Substitutions in a nanobody against a Streptomyces STAS domain-containing protein

The target is a STAS domain-containing protein from Streptomyces: MWLPSQLFEGVIPFTISTQYLDDTVLLMACGEIDRACEPVCDDVLASLPATLSSVVLDMQKVPFMDVTGLHFLCALHRHTTRHRIQLHTRGWRAQPRYVLDSALHLDLQGADLNIAVRAALDLL

The starting nanobody, numbered sequentially along its chain, is: QVQLQESGGGLVQAGGSLRLSCVASGRGYRLKDVVWFRQAPGKERKFVAAIDDVGTSYAESVKGRFTISRDNAKNTVHLQMNSLKPEDTAVYYCHSFDRSTREQYWGKGTQVTVSS

Predicted structure:
Amino acid sequence: MWLPSQLFEGVIPFTISTQYLDDTVLLMACGEIDRACEPVCDDVLASLPATLSSVVLDMQKVPFMDVTGLHFLCALHRHTTRHRIQLHTRGWRAQPRYVLDSALHLDLQGADLNIAVRAALDLL
Amino acid sequence: QVQLQESGGGLVQAGGSLRLSCVASGRGYRLKDVVWFRQAPGKERKFVAAIDDVGTSYAESVKGRFTISRDNAKNTVHLQMNSLKPEDTAVYYCHSFDRSTREQYWGKGTQVTVSS
Repeated sequence: MWLPSQLFEGVIPFTISTQYLDDTVLLMACGEIDRACEPVCDDVLASLPATLSSVVLDMQKVPFMDVTGLHFLCALHRHTTRHRIQLHTRGWRAQPRYVLDSALHLDLQGADLNIAVRAALDLL
Repeated sequence: QVQLQESGGGLVQAGGSLRLSCVASGRGYRLKDVVWFRQAPGKERKFVAAIDDVGTSYAESVKGRFTISRDNAKNTVHLQMNSLKPEDTAVYYCHSFDRSTREQYWGKGTQVTVSS
């Protein structure tokens, strides 16, 4: 049984677990995403084999993210696109969903970010 | 056409409480994904709290003081604001995302003023 999310989120650091099944990797993100999470995100990106067929990013356990989450999504989309890997995302919570929608609504710099967000929302 | 309406704002002394409500009207729209934001004069709009089918989340500055909840029978989302501080003074907006149509809805905001 989970502790109340408010208390639980205050003591558990952000993590991304990886599970490999054949040529697919499942990235399970857990916890709040902010600037302190950059090392975890960078390590995961560096660990992804270029030979994967697909990557699934699961955001079900991420109740909050700031712009760091957008940067991670953009970097992930860039890596998978470069190596012709299929990227799928799922489990977007309400606050992270708003961050994605805000990025689309704003005239943000960087076409890569806009494309990554559209892909995450299945708009492409 | 869907419209959101906030209510429950006002003037309150520091340490007091207010309960904000967000209701939706039009097209039979059911509030599911709701996010509260606030905007102080001259500042950017900031996240306060969110509720969805999985649970809730809160900005660090309001954890333990604010509680977001949904009353499905009344199609209403509430923000219970306790132990209010002058720093909580802002216009509060509710936002809802319709996952089926991918449309976003905003309320016009309700003013909360906390005097010292």

All structures here, and all verdicts on whether binding rises, falls or holds, come from computation rather than measurement.

The first mutant, D33I/G55W/S57D, is computed to be strongly unfavorable. In the starting nanobody, D33 of CDR1 rests against target A94, while in CDR2, G55 grazes target R93 and S57 hydrogen-bonds to the backbone of target P63. The mutant cannot be placed reliably on the target, so its contacts are unknown. An aspartate at 57 would remove the serine hydroxyl and bring negative charge near target E32, but either of the other substitutions could matter as much.

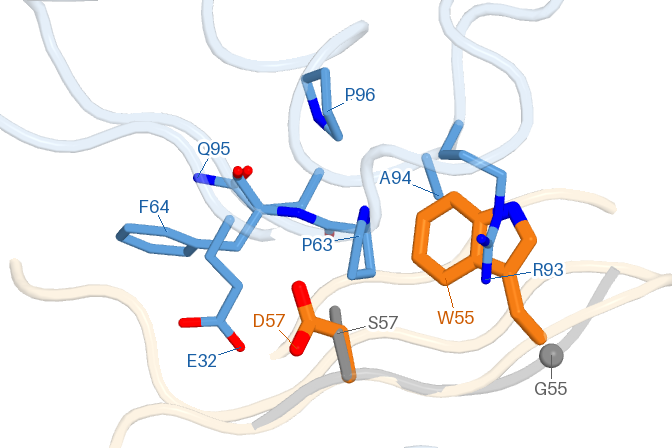
S57D and G55W laid onto the earlier pose near target E32, P63 and R93, with old side chains in gray, new ones in orange and target residues in blue. Each close-up shows one of several predicted models, with close polar atoms joined by dashes; the text follows the consensus of the predictions, so the two can differ.

With F97R/R102W, both in CDR3, predicted affinity is lower than for the starting design. Binder F97 lies against target R97 and D101, and binder R102 touches target L123 while sitting close to the like charge of target R97. No dependable pose emerges. The mutant removes one arginine from beside the target's arginine only to introduce another, and it may also miss the phenyl ring.

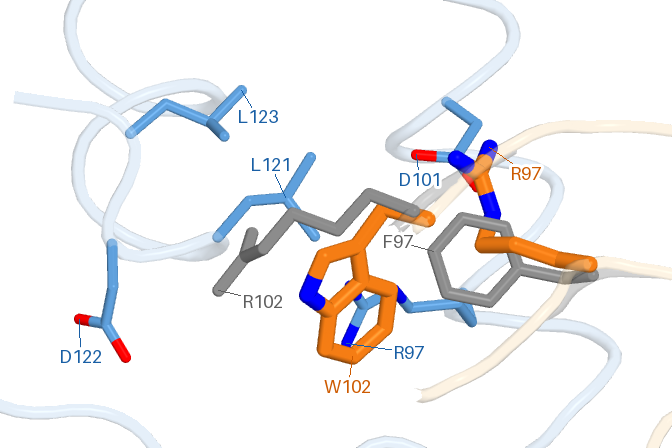
R102W and F97R laid onto the earlier pose, with target R97, D101 and L123.

For S57N/Q104N, the predicted effect is negative. Binder S57 supplies the hydrogen bond to the target P63 backbone, and Q104 in CDR3 leans on target D101. Asparagine keeps both positions polar but is longer than serine and shorter than glutamine. Altered reach is a possible explanation, although the mutant's placement is too uncertain to show it.

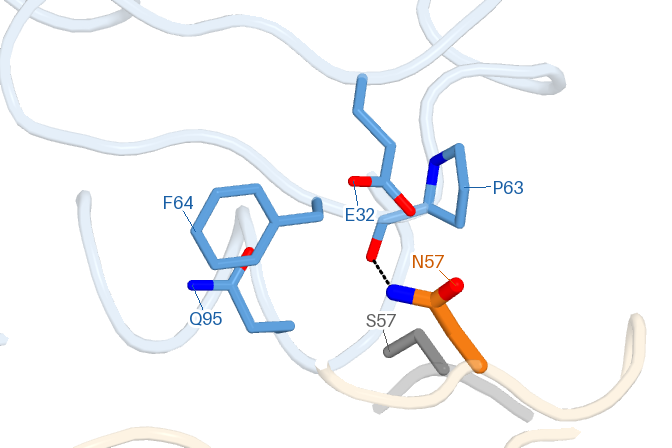
S57N beside target E32, P63, F64 and Q95.

The modelled interaction gets weaker with G55S alone. This CDR2 glycine makes only glancing contact with target R93, and the serine mutant has no trustworthy pose, so contacts do not explain the loss. The loop may need a backbone conformation that glycine adopts easily, or may lack room for a side chain.

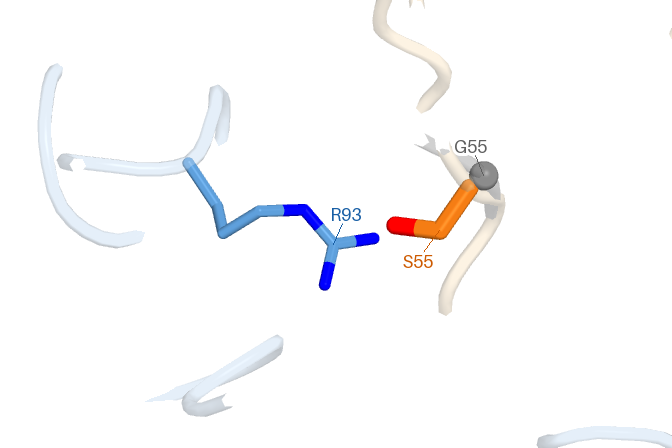
G55S laid onto the earlier pose next to target R93.

T56Y/R99Y is computed to be unfavorable, leaving the starting sequence as the working design. T56 in CDR2 only brushes target R93, whereas R99 in CDR3 hydrogen-bonds to the backbone of target W92, despite the nearby positive charge of target R97. The new contacts are uncertain, but that bond may be worth more than any relief from repulsion.

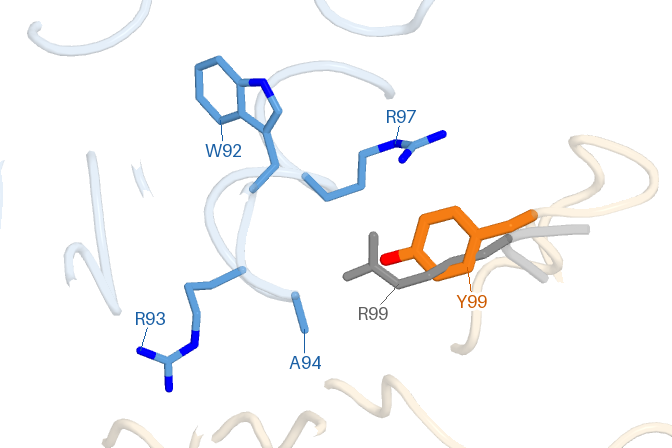
R99Y with target W92, R93, A94 and R97.

Predicted affinity is higher for D33N/V54L, which becomes the working design. In CDR1, N33 has less contact with target A94 than the aspartate did. In CDR2, L54 lies against target Q60 and R93, just as the valine did. Leucine may cover the aliphatic parts of those long side chains better, or removing the charge at 33 may help. With no new partner at either position, the contacts cannot decide between them.

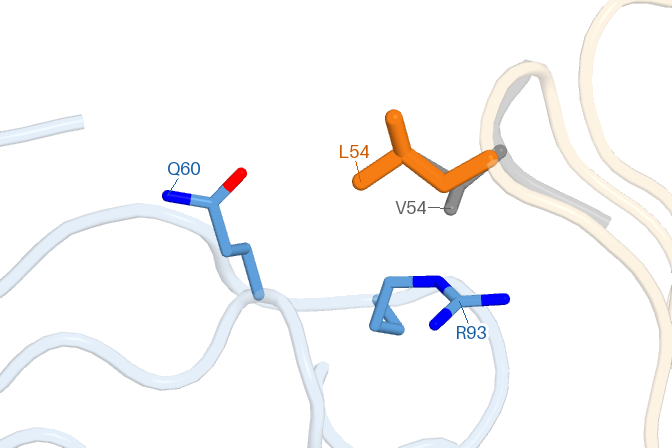
V54L beside target Q60 and R93.

Adding S57H has a positive predicted effect, and it too is carried forward. The serine's hydrogen bond to the target P63 backbone gives way to one between histidine and target E32, with the ring touching both E32 and P63. Elsewhere, framework K63 loses its salt bridge to target E32, and binder Q104 regains contact with target D101. Imidazole offers a flat surface as well as a polar group, which plausibly suits a site lined by a proline and a carboxylate.

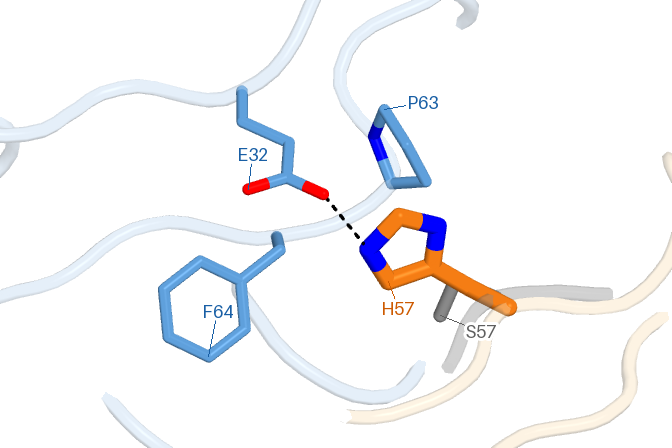
S57H with target E32, P63 and F64.

H57W/F97E/R102Y makes the modelled interaction much weaker than that of the working design. The nanobody adopts a different pose. Binder position 57 leaves target E32 and P63 for A94 and Q95, and binder position 97 trades target R97 and D101 for a hydrogen bond to the G91 backbone. Where binder R102 touched target L123, the tyrosine hydrogen-bonds to target D58 and Q60 and lies against R90 and G91. These new bonds apparently do not make up for the arrangement that is lost.

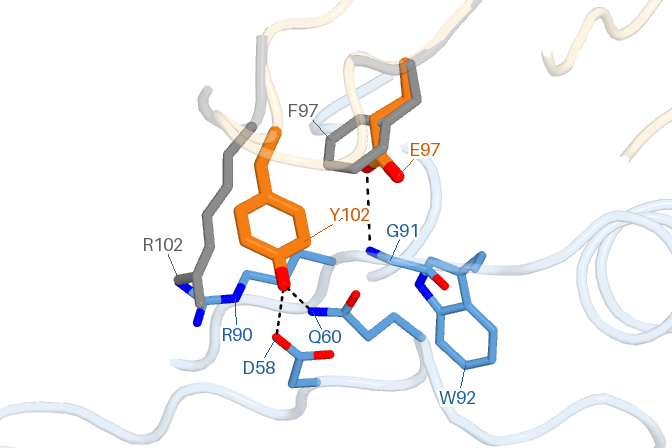
R102Y and F97E, with the old binder laid onto the new pose, near target D58, Q60, R90 and G91.

For L54V/F97Y, predicted affinity is far lower. Returning to valine shortens the side chain facing target Q60 and R93, while tyrosine adds a hydroxyl to the ring lying against target R97 and D101. No reliable complex results. The reversion may undo an earlier gain and the hydroxyl may fit poorly, but their shares cannot be separated.

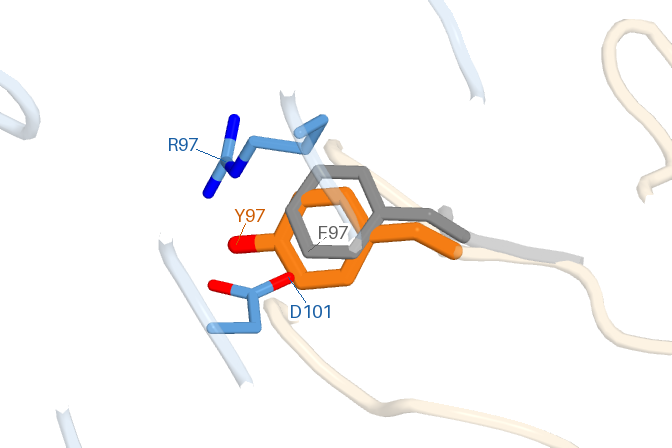
F97Y laid onto the earlier pose beside target R97 and D101.

The predicted effect of L54Y/G55S is strongly negative. Both CDR2 positions face target R93, with L54 also touching target Q60, and the mutant's orientation is unresolved. G55S was already computed to be unfavorable alone, so it probably contributes. A rigid aromatic ring next door may add crowding.

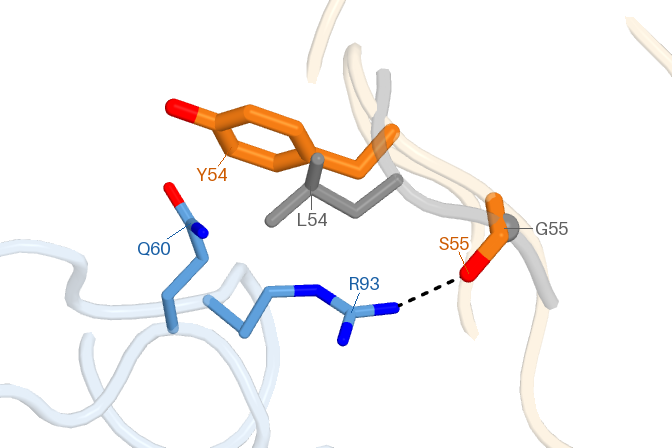
L54Y and G55S near target Q60 and R93.

N33L/R99W/R102M is computed to be highly unfavorable. In the working design, N33 skims target A94, R99 bonds to the target W92 backbone, and R102 contacts target L123. All three become hydrophobic, and no convincing pose is found. As with the earlier tyrosine at 99, loss of the arginine's backbone hydrogen bond is a reasonable suspect.

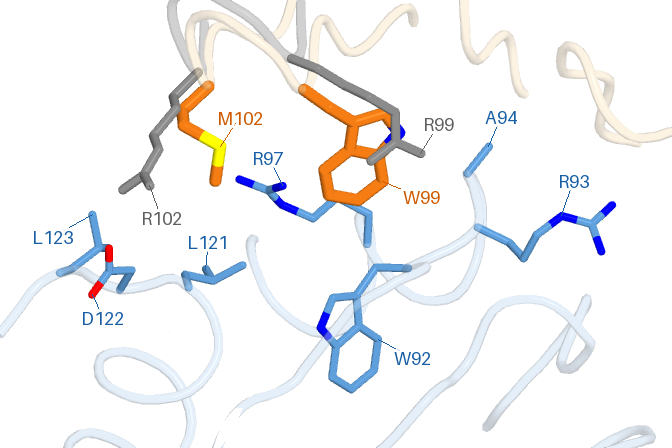
R99W and R102M laid onto the earlier pose, with target W92, R97 and L123.

With V35A/G55A, the modelled interaction gets far weaker. V35 in CDR1 makes a nonpolar contact with target A94, and trimming it could leave a gap. Alanine at 55 meanwhile adds a side chain near target R93, where serine also fared poorly. Both readings are inferences, since the mutant has no well-defined placement.

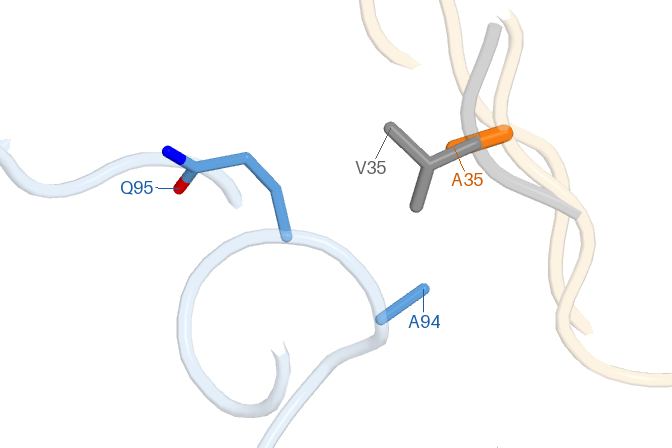
V35A laid onto the earlier pose beside target A94 and Q95.

With I51H/R102N/Q104I, predicted affinity is much higher, and this mutant becomes the working design. Where binder R102 rested on target L123, N102 hydrogen-bonds to target R97 through both its backbone and its side chain, and also bonds to the backbone of target L121. I104 keeps the glutamine's contact with target D101, and H51 in CDR2, like the isoleucine, hardly reaches target A94.

The surrounding interface adjusts too. Binder V35 now meets target Y98, binder A50 meets target Q95, and binder H95 hydrogen-bonds to target D101. Binder R99 is no longer close to the charge of target R97, while binder H57 gives up its hydrogen bond to target E32 and its contact with P63. A short, neutral amide that both donates and accepts hydrogen bonds seems well matched to an arginine and exposed backbone, making N102 an attractive explanation, but none of the three substitutions is tested alone.

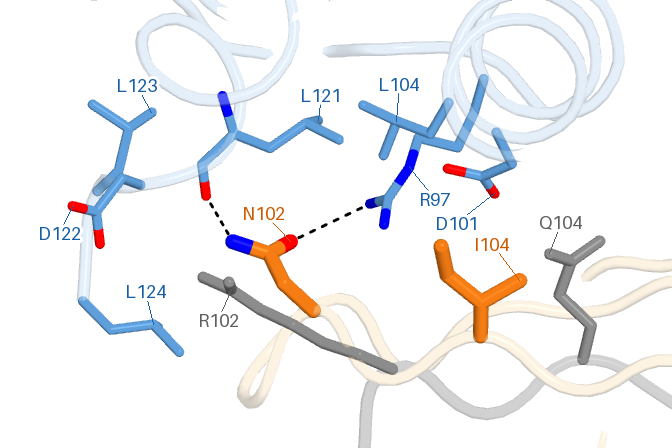
R102N and Q104I with target R97, D101, L121 and L123.

Against this working design, D52L/I104V has a large negative predicted effect. D52 in CDR2 forms a salt bridge with target R93 and a hydrogen bond to the backbone of target A94, and a leucine side chain can make neither. Valine at 104 also offers target D101 less surface. The mutant cannot be positioned with confidence, but the missing carboxylate seems the likelier cause.

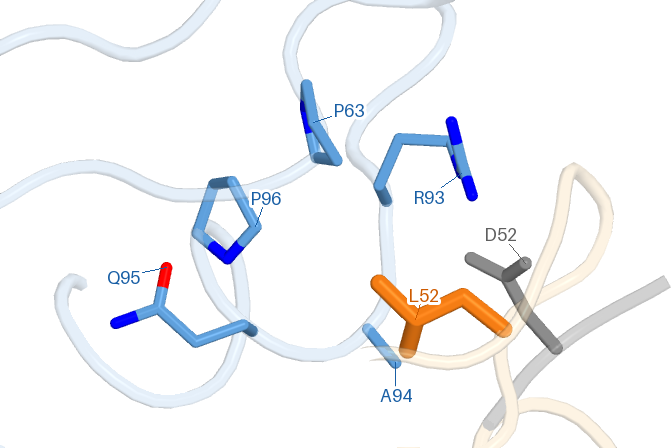
D52L laid onto the earlier pose near target R93, A94 and Q95.

V35I/D52Y is computed to be very unfavorable. Isoleucine adds bulk where binder V35 already touches target A94 and Y98, and tyrosine replaces the compact acid paired with target R93 by a large neutral ring. The new contacts are unknown, although the result again fits a need for aspartate at 52.

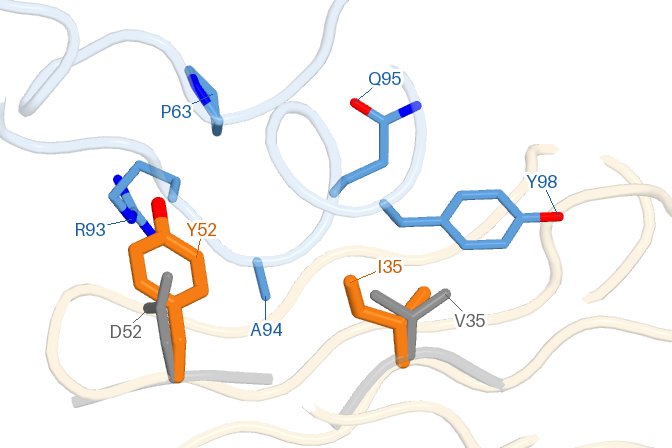
D52Y and V35I laid onto the earlier pose, with target R93, A94 and Y98.

The modelled interaction is much weaker for V35K/G55K, which yields no credible pose. Lysine at 35 would put a long, charged side chain into the nonpolar contact with target A94 and Y98. At 55 it would sacrifice glycine's flexibility and bring positive charge toward target R93. Either could account for the loss.

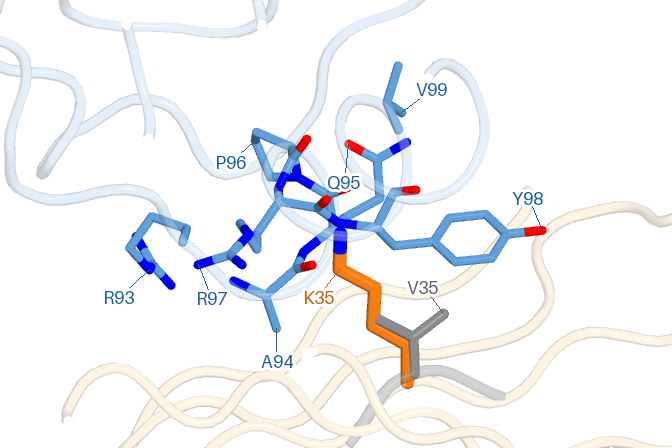
V35K laid onto the earlier pose near target R93, A94, R97 and Y98.

H51N/R99W/S100I gives far lower predicted affinity, so the working design stands. Binder H51 has only marginal contact with target A94, and S100 in CDR3 has no consistent partner, whereas R99 bonds to the target W92 backbone. With the mutant's pose in doubt, suspicion falls again on losing that arginine, though the other substitutions could alter loop shape.

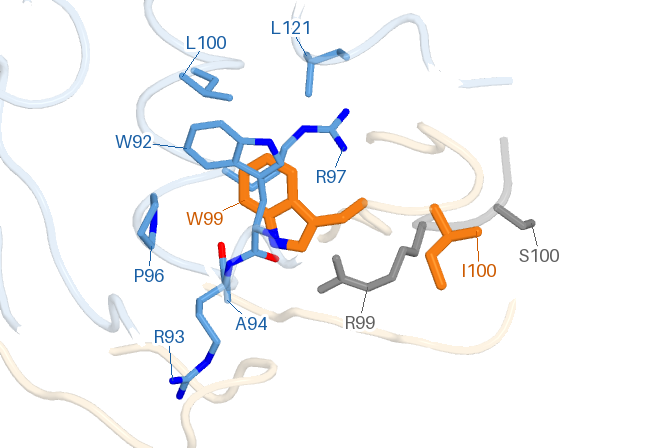
R99W and S100I laid onto the earlier pose, with target W92, R97 and L121.

The best design overall is therefore D33N/I51H/V54L/S57H/R102N/Q104I, with a confidently modelled interface and much higher predicted affinity than the starting nanobody. Its sequence is: QVQLQESGGGLVQAGGSLRLSCVASGRGYRLKNVVWFRQAPGKERKFVAAHDDLGTHYAESVKGRFTISRDNAKNTVHLQMNSLKPEDTAVYYCHSFDRSTNEIYWGKGTQVTVSS

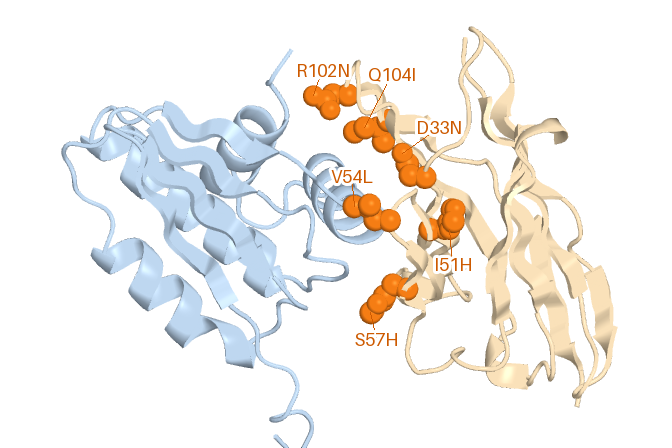
The whole final complex, with the target in pale blue, the binder in pale orange and the side chains that differ from the start as orange spheres.

The predictions favor a binder that surrounds the target's A94 to H105 stretch with nonpolar and aromatic side chains and secures it with specific polar contacts. Binder V35 and framework F37 and W106 gather around target Y98, with W106 also hydrogen-bonding to target H105, and framework F47 covers target F64 and Q95. These framework residues are never varied, so their role rests on the structure alone.

In CDR2, the favored pattern is aspartate at 52 for target R93 and the A94 backbone, leucine at 54 against target Q60 and R93, glycine at 55, and histidine at 57 against target E32 and F64. In CDR3, it is H95 and I104 at target D101, phenylalanine at 97 against target R97, arginine at 99 for the target W92 backbone, and a small neutral amide at 102 linking target R97 and L121. Only the preferences at 55 and 57 come from single substitutions. With that caution, the predictions argue against adding a side chain at binder position 55, replacing D52, F97 or R99, and changing the size or charge of V35.